Researcher: The target is an archaeal pyridoxamine 5'-phosphate oxidase N-terminal domain-containing protein.

Target sequence: MCRFATSSRTGEPHVVPVSYVWQEGLVYVVTDYKTRKLRNLRENPHAAILVDRPSTRPGILISGPVQLIEKGEEYRNIYNMFHKRLSWVRGDPWKEGEAPFVKMTPSFKASWGLGR

Starting nanobody, numbered sequentially along the chain: DVQLVESGGGLVQAGGSLRVSCAASGRTLSRYAMGWFRQAPGKEREFVAAISLRYGTTYYADSVKGRFTISRDSAKNTVYLQMNSLKPEDTAVYYCAAAMVFGGGVIEFLRSSGYWGQGTQVTVSS

Here is the predicted structure of the unmutated complex.
Amino acid sequence: MCRFATSSRTGEPHVVPVSYVWQEGLVYVVTDYKTRKLRNLRENPHAAILVDRPSTRPGILISGPVQLIEKGEEYRNIYNMFHKRLSWVRGDPWKEGEAPFVKMTPSFKASWGLGR
Amino acid sequence: DVQLVESGGGLVQAGGSLRVSCAASGRTLSRYAMGWFRQAPGKEREFVAAISLRYGTTYYADSVKGRFTISRDSAKNTVYLQMNSLKPEDTAVYYCAAAMVFGGGVIEFLRSSGYWGQGTQVTVSS
């Protein structure tokens, strides 16, 4: 689970928790079509994630441009990755077309506390 | 868009019962959870109850467990909250929320949802 940040065309921020997969330098998130985060991404295709442990202080901030992957072979490949890696996907599967994937290409990364 | 409409609020004496409902507009919500939050005057909005629409799994705040029952009518995209043994501290505006759930944290997904009703007032007199 991470914190997922988006903003509207005019810069109004929105931050919510999401599940994510990090694979081969890319970040993947699944969401509902009818959410503020998806409306934001359609208007302003940039996002940030924060992964942290509040009691231990380490954190990773990643941001960059986003693509929405809604169907096709790439969708099915991402879905298979989620299905393989996340037990909750296997317990509650969904069909292509029910939810889009967000693919974020990191263009900025920062971390703290990882060395300790 | 999903639109949520609550109904069934009102005034009731302590020890009494009320049933509130939340109807969701539009579409098949099989992967959604729906639930109820409440906000009393001067307090923060708090979780009350939730149900997974696919599996029927229910979740309750400790303060209402045993007294409140959440249920669903899957044919109508409607959830109900039966509130029994009502106490003055149950007085609040009751809000319905709906969210697709991706992984654990049904309550967390509901709390962060963009789909909320307008609220219905429940008042429990002593």

Modeller: Every structure and outcome here is a computed prediction, and none has been confirmed by experiment.

Researcher: What happens with Gly103→Ala and Tyr115→Arg, both in the nanobody's CDR3 loop?

Modeller: The starting nanobody has no reliable placement on the target, so neither residue has known partners. The pair is predicted to diminish binding and is dropped. Placement stays uncertain, leaving no contacts to explain the result.

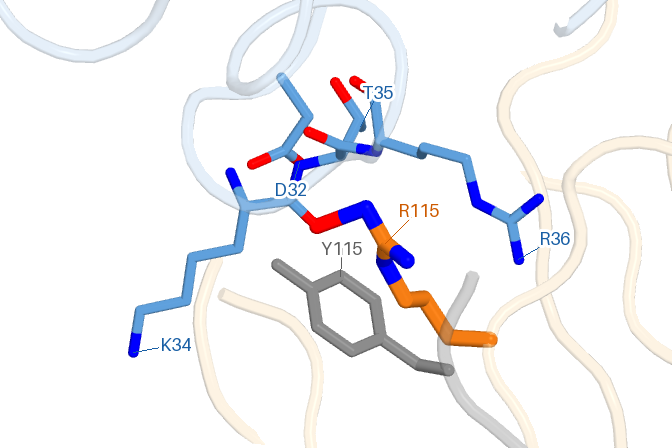
Tyr115→Arg, with the old side chain in gray, the new one in orange, and target Asp32, Lys34, Thr35 and Arg36 in blue. Dashes in these pictures mark polar contacts in a single prediction; a bond that most other predictions lack is treated as absent in the text.

Researcher: And Gly104→Ser, in the same loop?

Modeller: The glycine's contacts are likewise unknown. Serine is predicted to be tolerated, with essentially no change. Adding this small polar side chain does not settle the pose, and the starting sequence remains the parent.

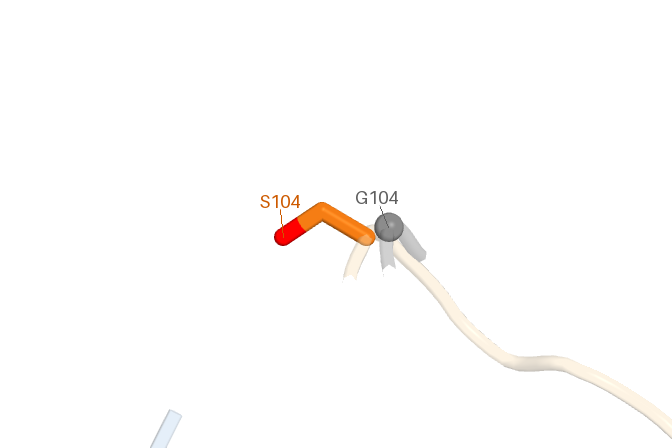
Gly104→Ser, with no target residue near enough to be drawn.

Researcher: What about Tyr115→Asp alone?

Modeller: With the tyrosine's partners still undefined, this design is expected to be a weaker binder and is set aside. Its pose is also unreliable, but losing the aromatic side chain may be a cost shared by the arginine and aspartate variants.

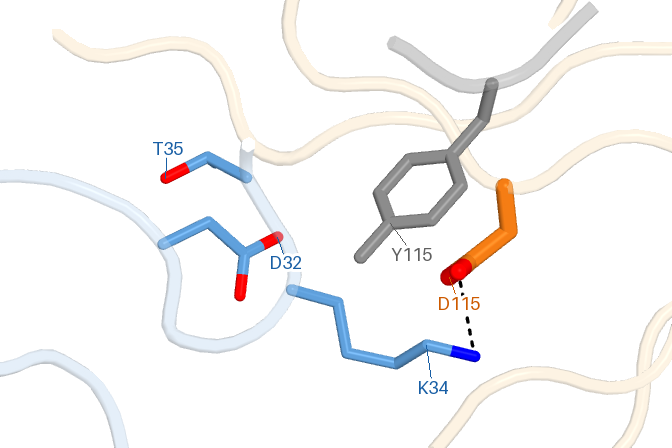
Tyr115→Asp beside target Asp32, Lys34 and Thr35.

Researcher: Suppose Arg27→Ala and Tyr32→Gln in CDR1 accompany Gly103→Asp.

Modeller: None of the original residues has dependable contacts. The combination is disfavored by the calculation, so the parent stays. It removes a positive charge and a ring while adding an acid, and without a trustworthy pose I cannot say which matters.

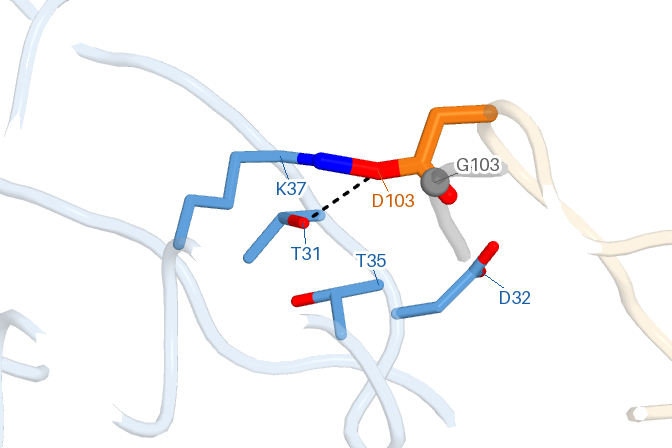
Gly103→Asp near target Thr31, Asp32, Thr35 and Lys37, with the old binder overlaid on the new pose.

Researcher: How do Gly103→Thr and Phe109→Met fare in CDR3?

Modeller: What the glycine and phenylalanine touch is unresolved. This design is less likely to bind, by the model, and is discarded. Its placement is doubtful too. Branched threonine might restrict the loop, but the lost ring could equally be responsible.

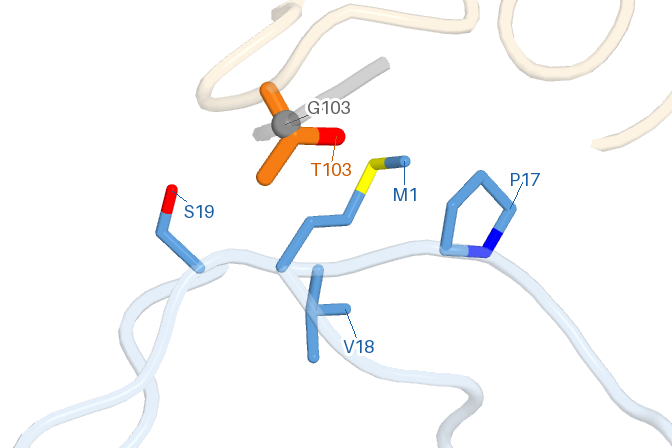
Gly103→Thr near target Met1, Pro17, Val18 and Ser19, with the old binder superimposed on the new pose.

Researcher: What does Arg31→Ala do in CDR1?

Modeller: The arginine has no assignable partner in this parent. Trimming it is predicted to be damaging, so it stays. No clear pose emerges, though the single substitution suggests that its charge or reach is useful.

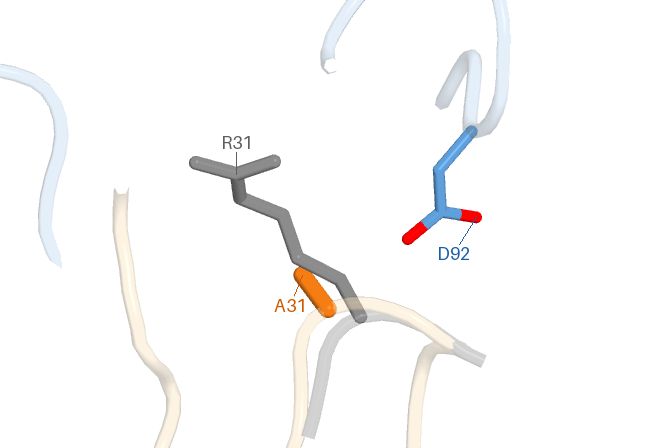
Arg31→Ala and target Asp92, with the old binder laid over the new pose.

Researcher: And Gly103→Thr paired with Glu108→Trp?

Modeller: Neither CDR3 residue has established contacts. The pair is predicted to diminish binding and is not kept. An acid gives way to a bulky ring, but the complex remains too uncertain to supply an explanation.

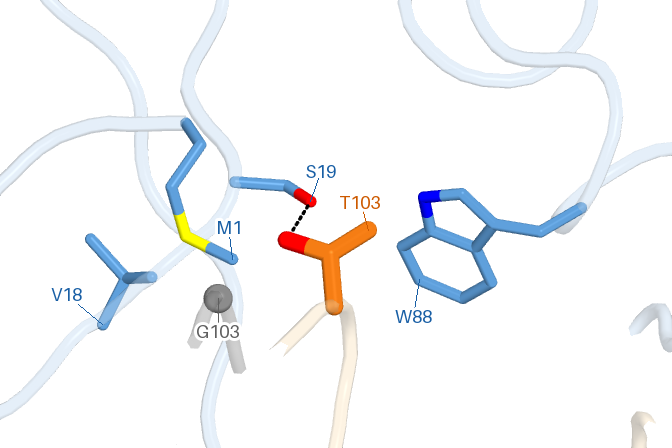
Gly103→Thr near target Met1, Val18, Ser19 and Trp88, with the old binder overlaid on the new pose.

Researcher: What about Thr28→Asn in CDR1 with Gly114→Asp in CDR3?

Modeller: Again, the old residues have no defined partners. This design is expected to be a much stronger binder and becomes the parent. It has a credible pose, in which Asp114 rests against target Thr35 and Arg36 and hydrogen-bonds to the latter's backbone. Asn28 makes no consistent contact. The aspartate may anchor the loop, since a carboxylate readily accepts backbone hydrogen bonds, but neither substitution is tested alone.

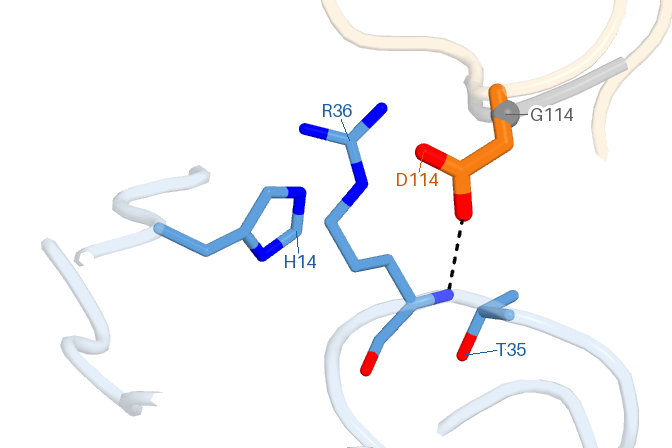
Gly114→Asp beside target His14, Thr35 and Arg36.

Researcher: From that parent, what follows Tyr32→Trp, Phe102→Leu and Gly103→Ile?

Modeller: Binder Tyr32 hydrogen-bonds to target Asp32. In CDR3, Phe102 nestles against target Val30, Thr31, Trp88 and Ala99, with its backbone bonded to target Ser19, while Gly103 grazes that serine and tryptophan. The trio is strongly disfavored by the calculation and is dropped. The defined pose disappears. A lost hydroxyl, a poorer hydrophobic fit or crowding by isoleucine could each contribute.

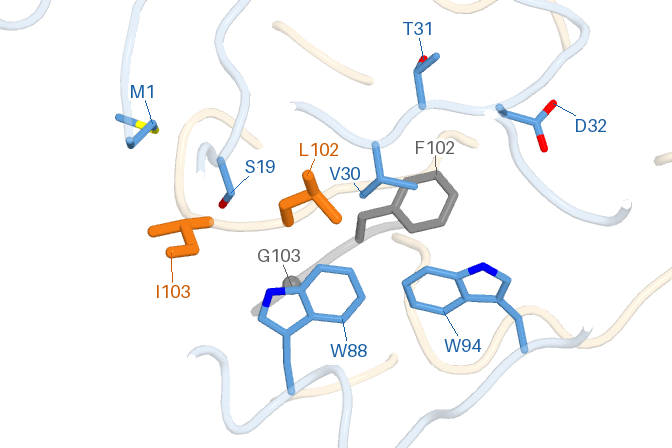
Phe102→Leu and Gly103→Ile among target residues including Ser19, Val30, Thr31 and Trp88.

Researcher: How about Met100→Trp, Phe109→Gln and Ser112→Ala, all in CDR3?

Modeller: Met100 lies against target Asp32, Phe109 against target Met1, and Ser112 against target Val16 and Pro17. Together the substitutions are predicted to boost binding, and all are carried forward.

Trp100 keeps the methionine's partner and also reaches target Trp94, Glu98 and Ala99. Gln109 only brushes target Met1 and Pro17, and Ala112 retains target Val16. Binder Arg27 and Arg31 gain salt bridges to target Asp32 and Glu98, respectively. Meanwhile, binder Arg31 and Tyr55 lose hydrogen bonds to target Asp92, and binder Glu108 leaves target Met1. The broad indole plausibly helps by covering more surface, though the credit belongs to the set.

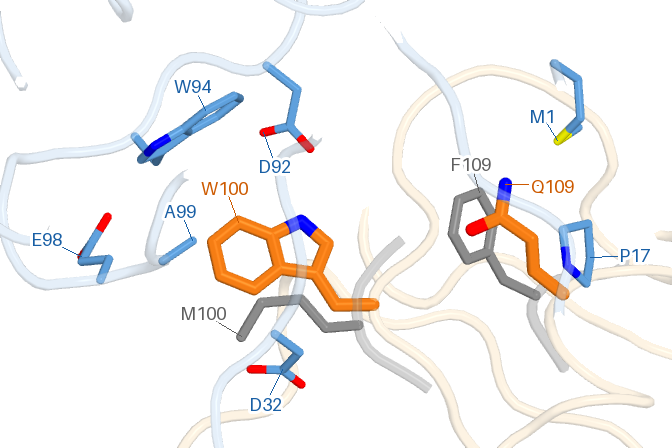
Met100→Trp and Phe109→Gln among target residues including Met1, Pro17, Asp32, Trp94 and Glu98.

Researcher: What comes of Asp114→Gln with Tyr115→Asp?

Modeller: Asp114 still engages target Thr35 and Arg36. Tyr115 leans on target Lys34 and hydrogen-bonds to the target backbone at Tyr33 and Lys34. Replacing both is predicted to be severely damaging, so the parent stands. The nanobody can no longer be placed reliably, perhaps because neighboring holds on the same stretch of backbone are disturbed together.

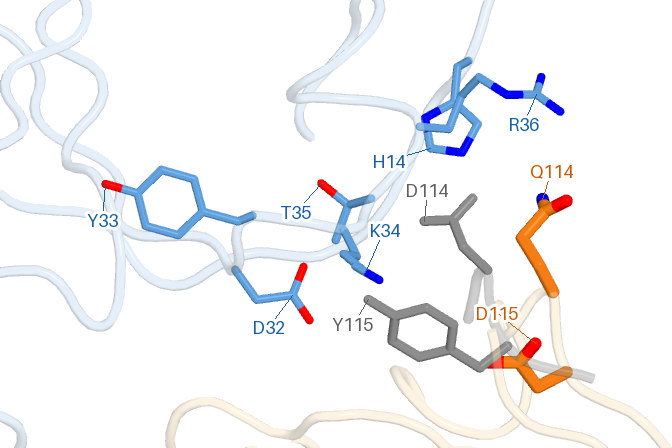
Asp114→Gln and Tyr115→Asp beside target residues including Tyr33, Lys34, Thr35 and Arg36.

Researcher: And Arg54→Ser in CDR2, together with Gly103→Thr?

Modeller: Arg54 lies against target Asp92 in a salt bridge, and Gly103 lightly touches target Ser19 and Trp88. The design is far less likely to bind, by the model, and is rejected. Its pose becomes uncertain. Serine cannot replace the charge pair, and threonine may crowd the loop, but their effects cannot be separated.

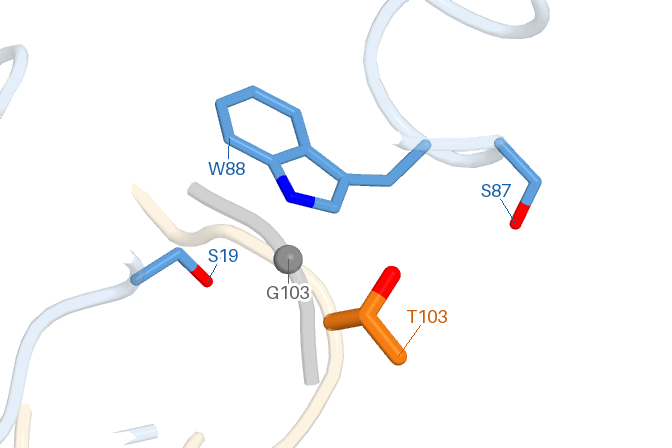
Gly103→Thr near target Ser19, Ser87 and Trp88.

Researcher: Take Arg31→Gly, Tyr55→Lys and Gly105→Phe, one in each CDR.

Modeller: Arg31 forms salt bridges with target Asp92 and Glu98, bonds to the backbone of target Pro93 and rests on target Trp94. Tyr55 hydrogen-bonds to the backbone of target Gly91, and Gly105 skims target Met1. These substitutions are predicted to diminish binding sharply, and none is kept. No dependable pose remains. Losing the arginine is a reasonable suspect, given the earlier alanine result, although the other changes may add to the cost.

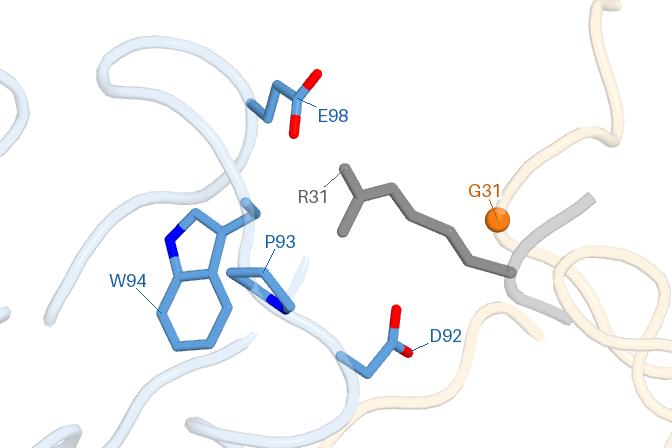
Arg31→Gly with target Asp92, Pro93, Trp94 and Glu98.

Researcher: What does Gln109→Asn do?

Modeller: The glutamine has only glancing contact with target Met1 and Pro17. Shortening it by one methylene is strongly disfavored by the calculation, so glutamine stays. Asn109 hydrogen-bonds to target Lys37 and the backbone of target Pro17, and binder Asp114 gains a salt bridge to target Arg39. However, the hydrogen bonds from binder Phe102 to target Ser19 and from binder Asp114 to target Arg36 vanish, as does the contact of binder Ala112 with target Val16. The new bonds may draw CDR3 out of a better arrangement.

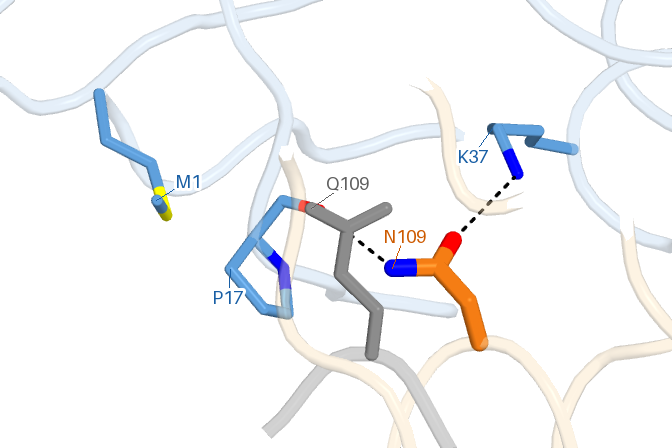
Gln109→Asn with target Met1, Pro17 and Lys37.

Researcher: How do Tyr32→Glu and Phe102→Val fare?

Modeller: Binder Tyr32 bonds to target Asp32. Phe102 has its backbone bond to target Ser19 and sits among target Val30, Thr31, Asp32, Trp88, Trp94 and Ala99. This design is expected to be a much weaker binder and is dropped. It has no convincing placement. Glutamate could repel the target's aspartate, and valine is probably too small to fill the ring's space.

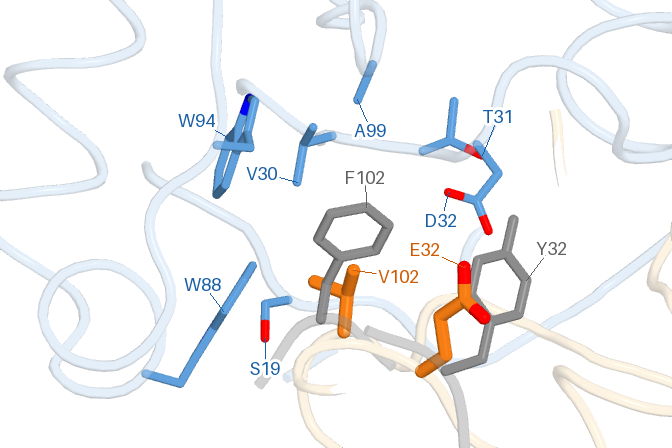
Phe102→Val and Tyr32→Glu among target residues including Val30, Asp32, Trp88 and Trp94.

Researcher: And Tyr115→Gln by itself?

Modeller: The tyrosine lies along target Lys34 and bonds to the backbone there and at target Tyr33. Glutamine is predicted to diminish binding, leaving the parent unchanged. It scarcely reaches the lysine and makes neither hydrogen bond. Tyrosine seems to offer a flat surface and a well-placed hydroxyl that glutamine, aspartate and arginine cannot reproduce.

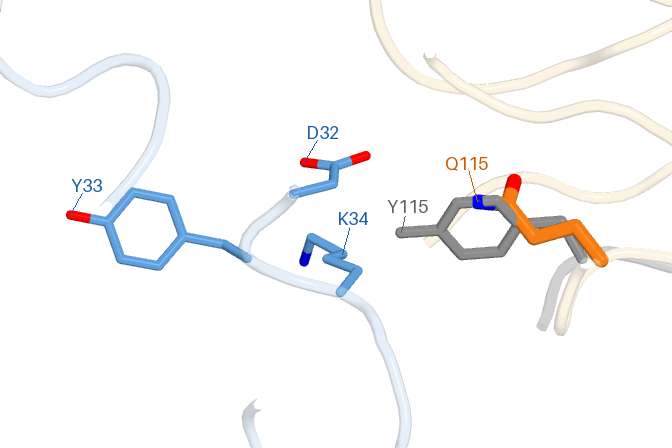
Tyr115→Gln beside target Asp32, Tyr33 and Lys34.

Researcher: What about Phe102→Leu with Asp114→Asn?

Modeller: Phe102 occupies the site bordered by target Val30, Trp88, Trp94 and Ala99, while Asp114 meets target Thr35 and Arg36. The pair is predicted to be highly damaging and is discarded. Leu102 keeps most of the ring's neighbors but loses target Ala99 and the bond to target Ser19. Asn114 lies against target Lys34 and Thr35, bonding to target Arg39 instead of the Arg36 backbone. Contacts also shift in CDR2 and elsewhere in CDR3. Exact shape or charge apparently matters, though either substitution could dominate.

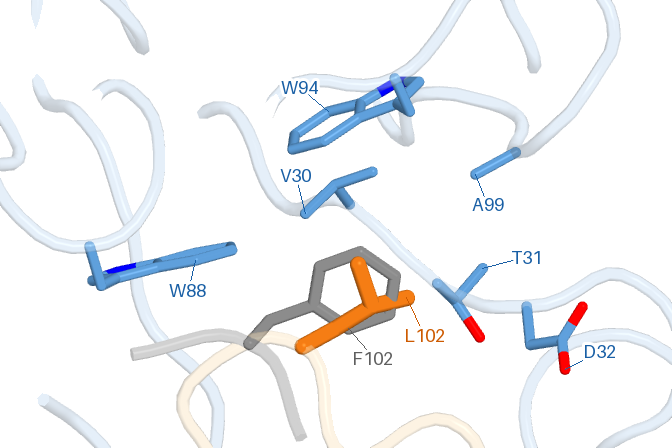
Phe102→Leu among target Val30, Thr31, Asp32, Trp88, Trp94 and Ala99.

Researcher: What does Ser30→Glu do in CDR1?

Modeller: The serine has no persistent contact with the target. Glutamate is predicted to be advantageous and is carried forward. It has no steady partner either, while binder Tyr55 regains a hydrogen bond to target Asp92 and binder Arg27 loses its salt bridge to target Asp32. These contacts do not clearly explain the gain, which may be indirect.

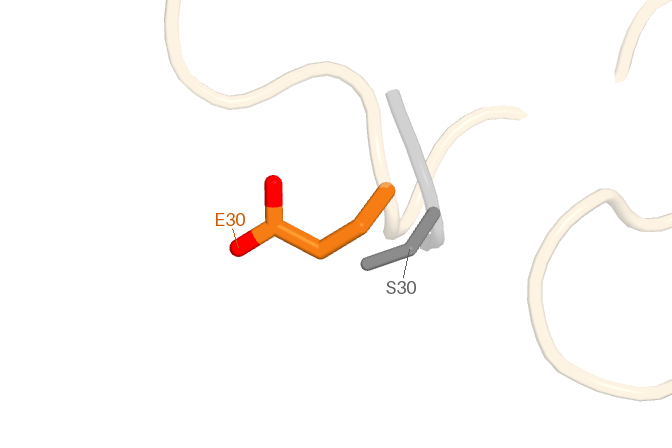
Ser30→Glu, with no target residue close enough to be shown.

Researcher: Which design comes out best overall?

Modeller: The one carrying Thr28→Asn, Ser30→Glu, Met100→Trp, Phe109→Gln, Ser112→Ala and Gly114→Asp. It is expected to be a far stronger binder than the start, although its modelled interface is only moderately certain.

Its sequence is: DVQLVESGGGLVQAGGSLRVSCAASGRNLERYAMGWFRQAPGKEREFVAAISLRYGTTYYADSVKGRFTISRDSAKNTVYLQMNSLKPEDTAVYYCAAAWVFGGGVIEQLRASDYWGQGTQVTVSS

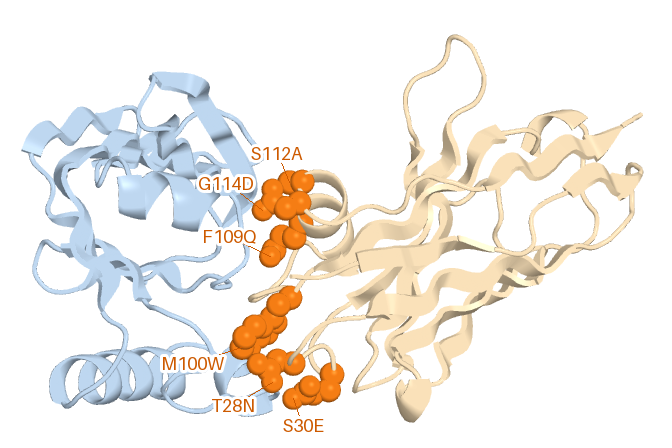
The whole final complex, with the target in pale blue, the binder in pale orange and side chains that differ from the start as orange spheres.

Researcher: So what does this target want from a binder?

Modeller: The predictions favor large aromatic side chains in CDR3, with Phe102 among target Val30, Trp88, Trp94 and Ala99, and Trp100 covering the adjoining surface. Along target Lys34 to Arg36, they favor binder Tyr115 and Asp114, which combine close contact with hydrogen bonds to the backbone. Binder Glu108 and Ala112 add contacts around target Pro17.

The target's acids appear to suit positive charges and hydrogen-bond donors. Binder Arg31 pairs with target Asp92 and Glu98, binder Arg54 and Tyr55 also meet that aspartate, and binder Tyr32 bonds to target Asp32. Single substitutions support keeping binder Arg31, Gln109 and Tyr115, whereas the other preferences rest on contacts and combined changes.

The calculations argue against shrinking those aromatics, removing those arginines or shortening binder Gln109 to asparagine, where new hydrogen bonds appear to come at the expense of existing ones. They also lean toward keeping binder Gly103, since every design replacing it is disfavored, though it is never changed alone.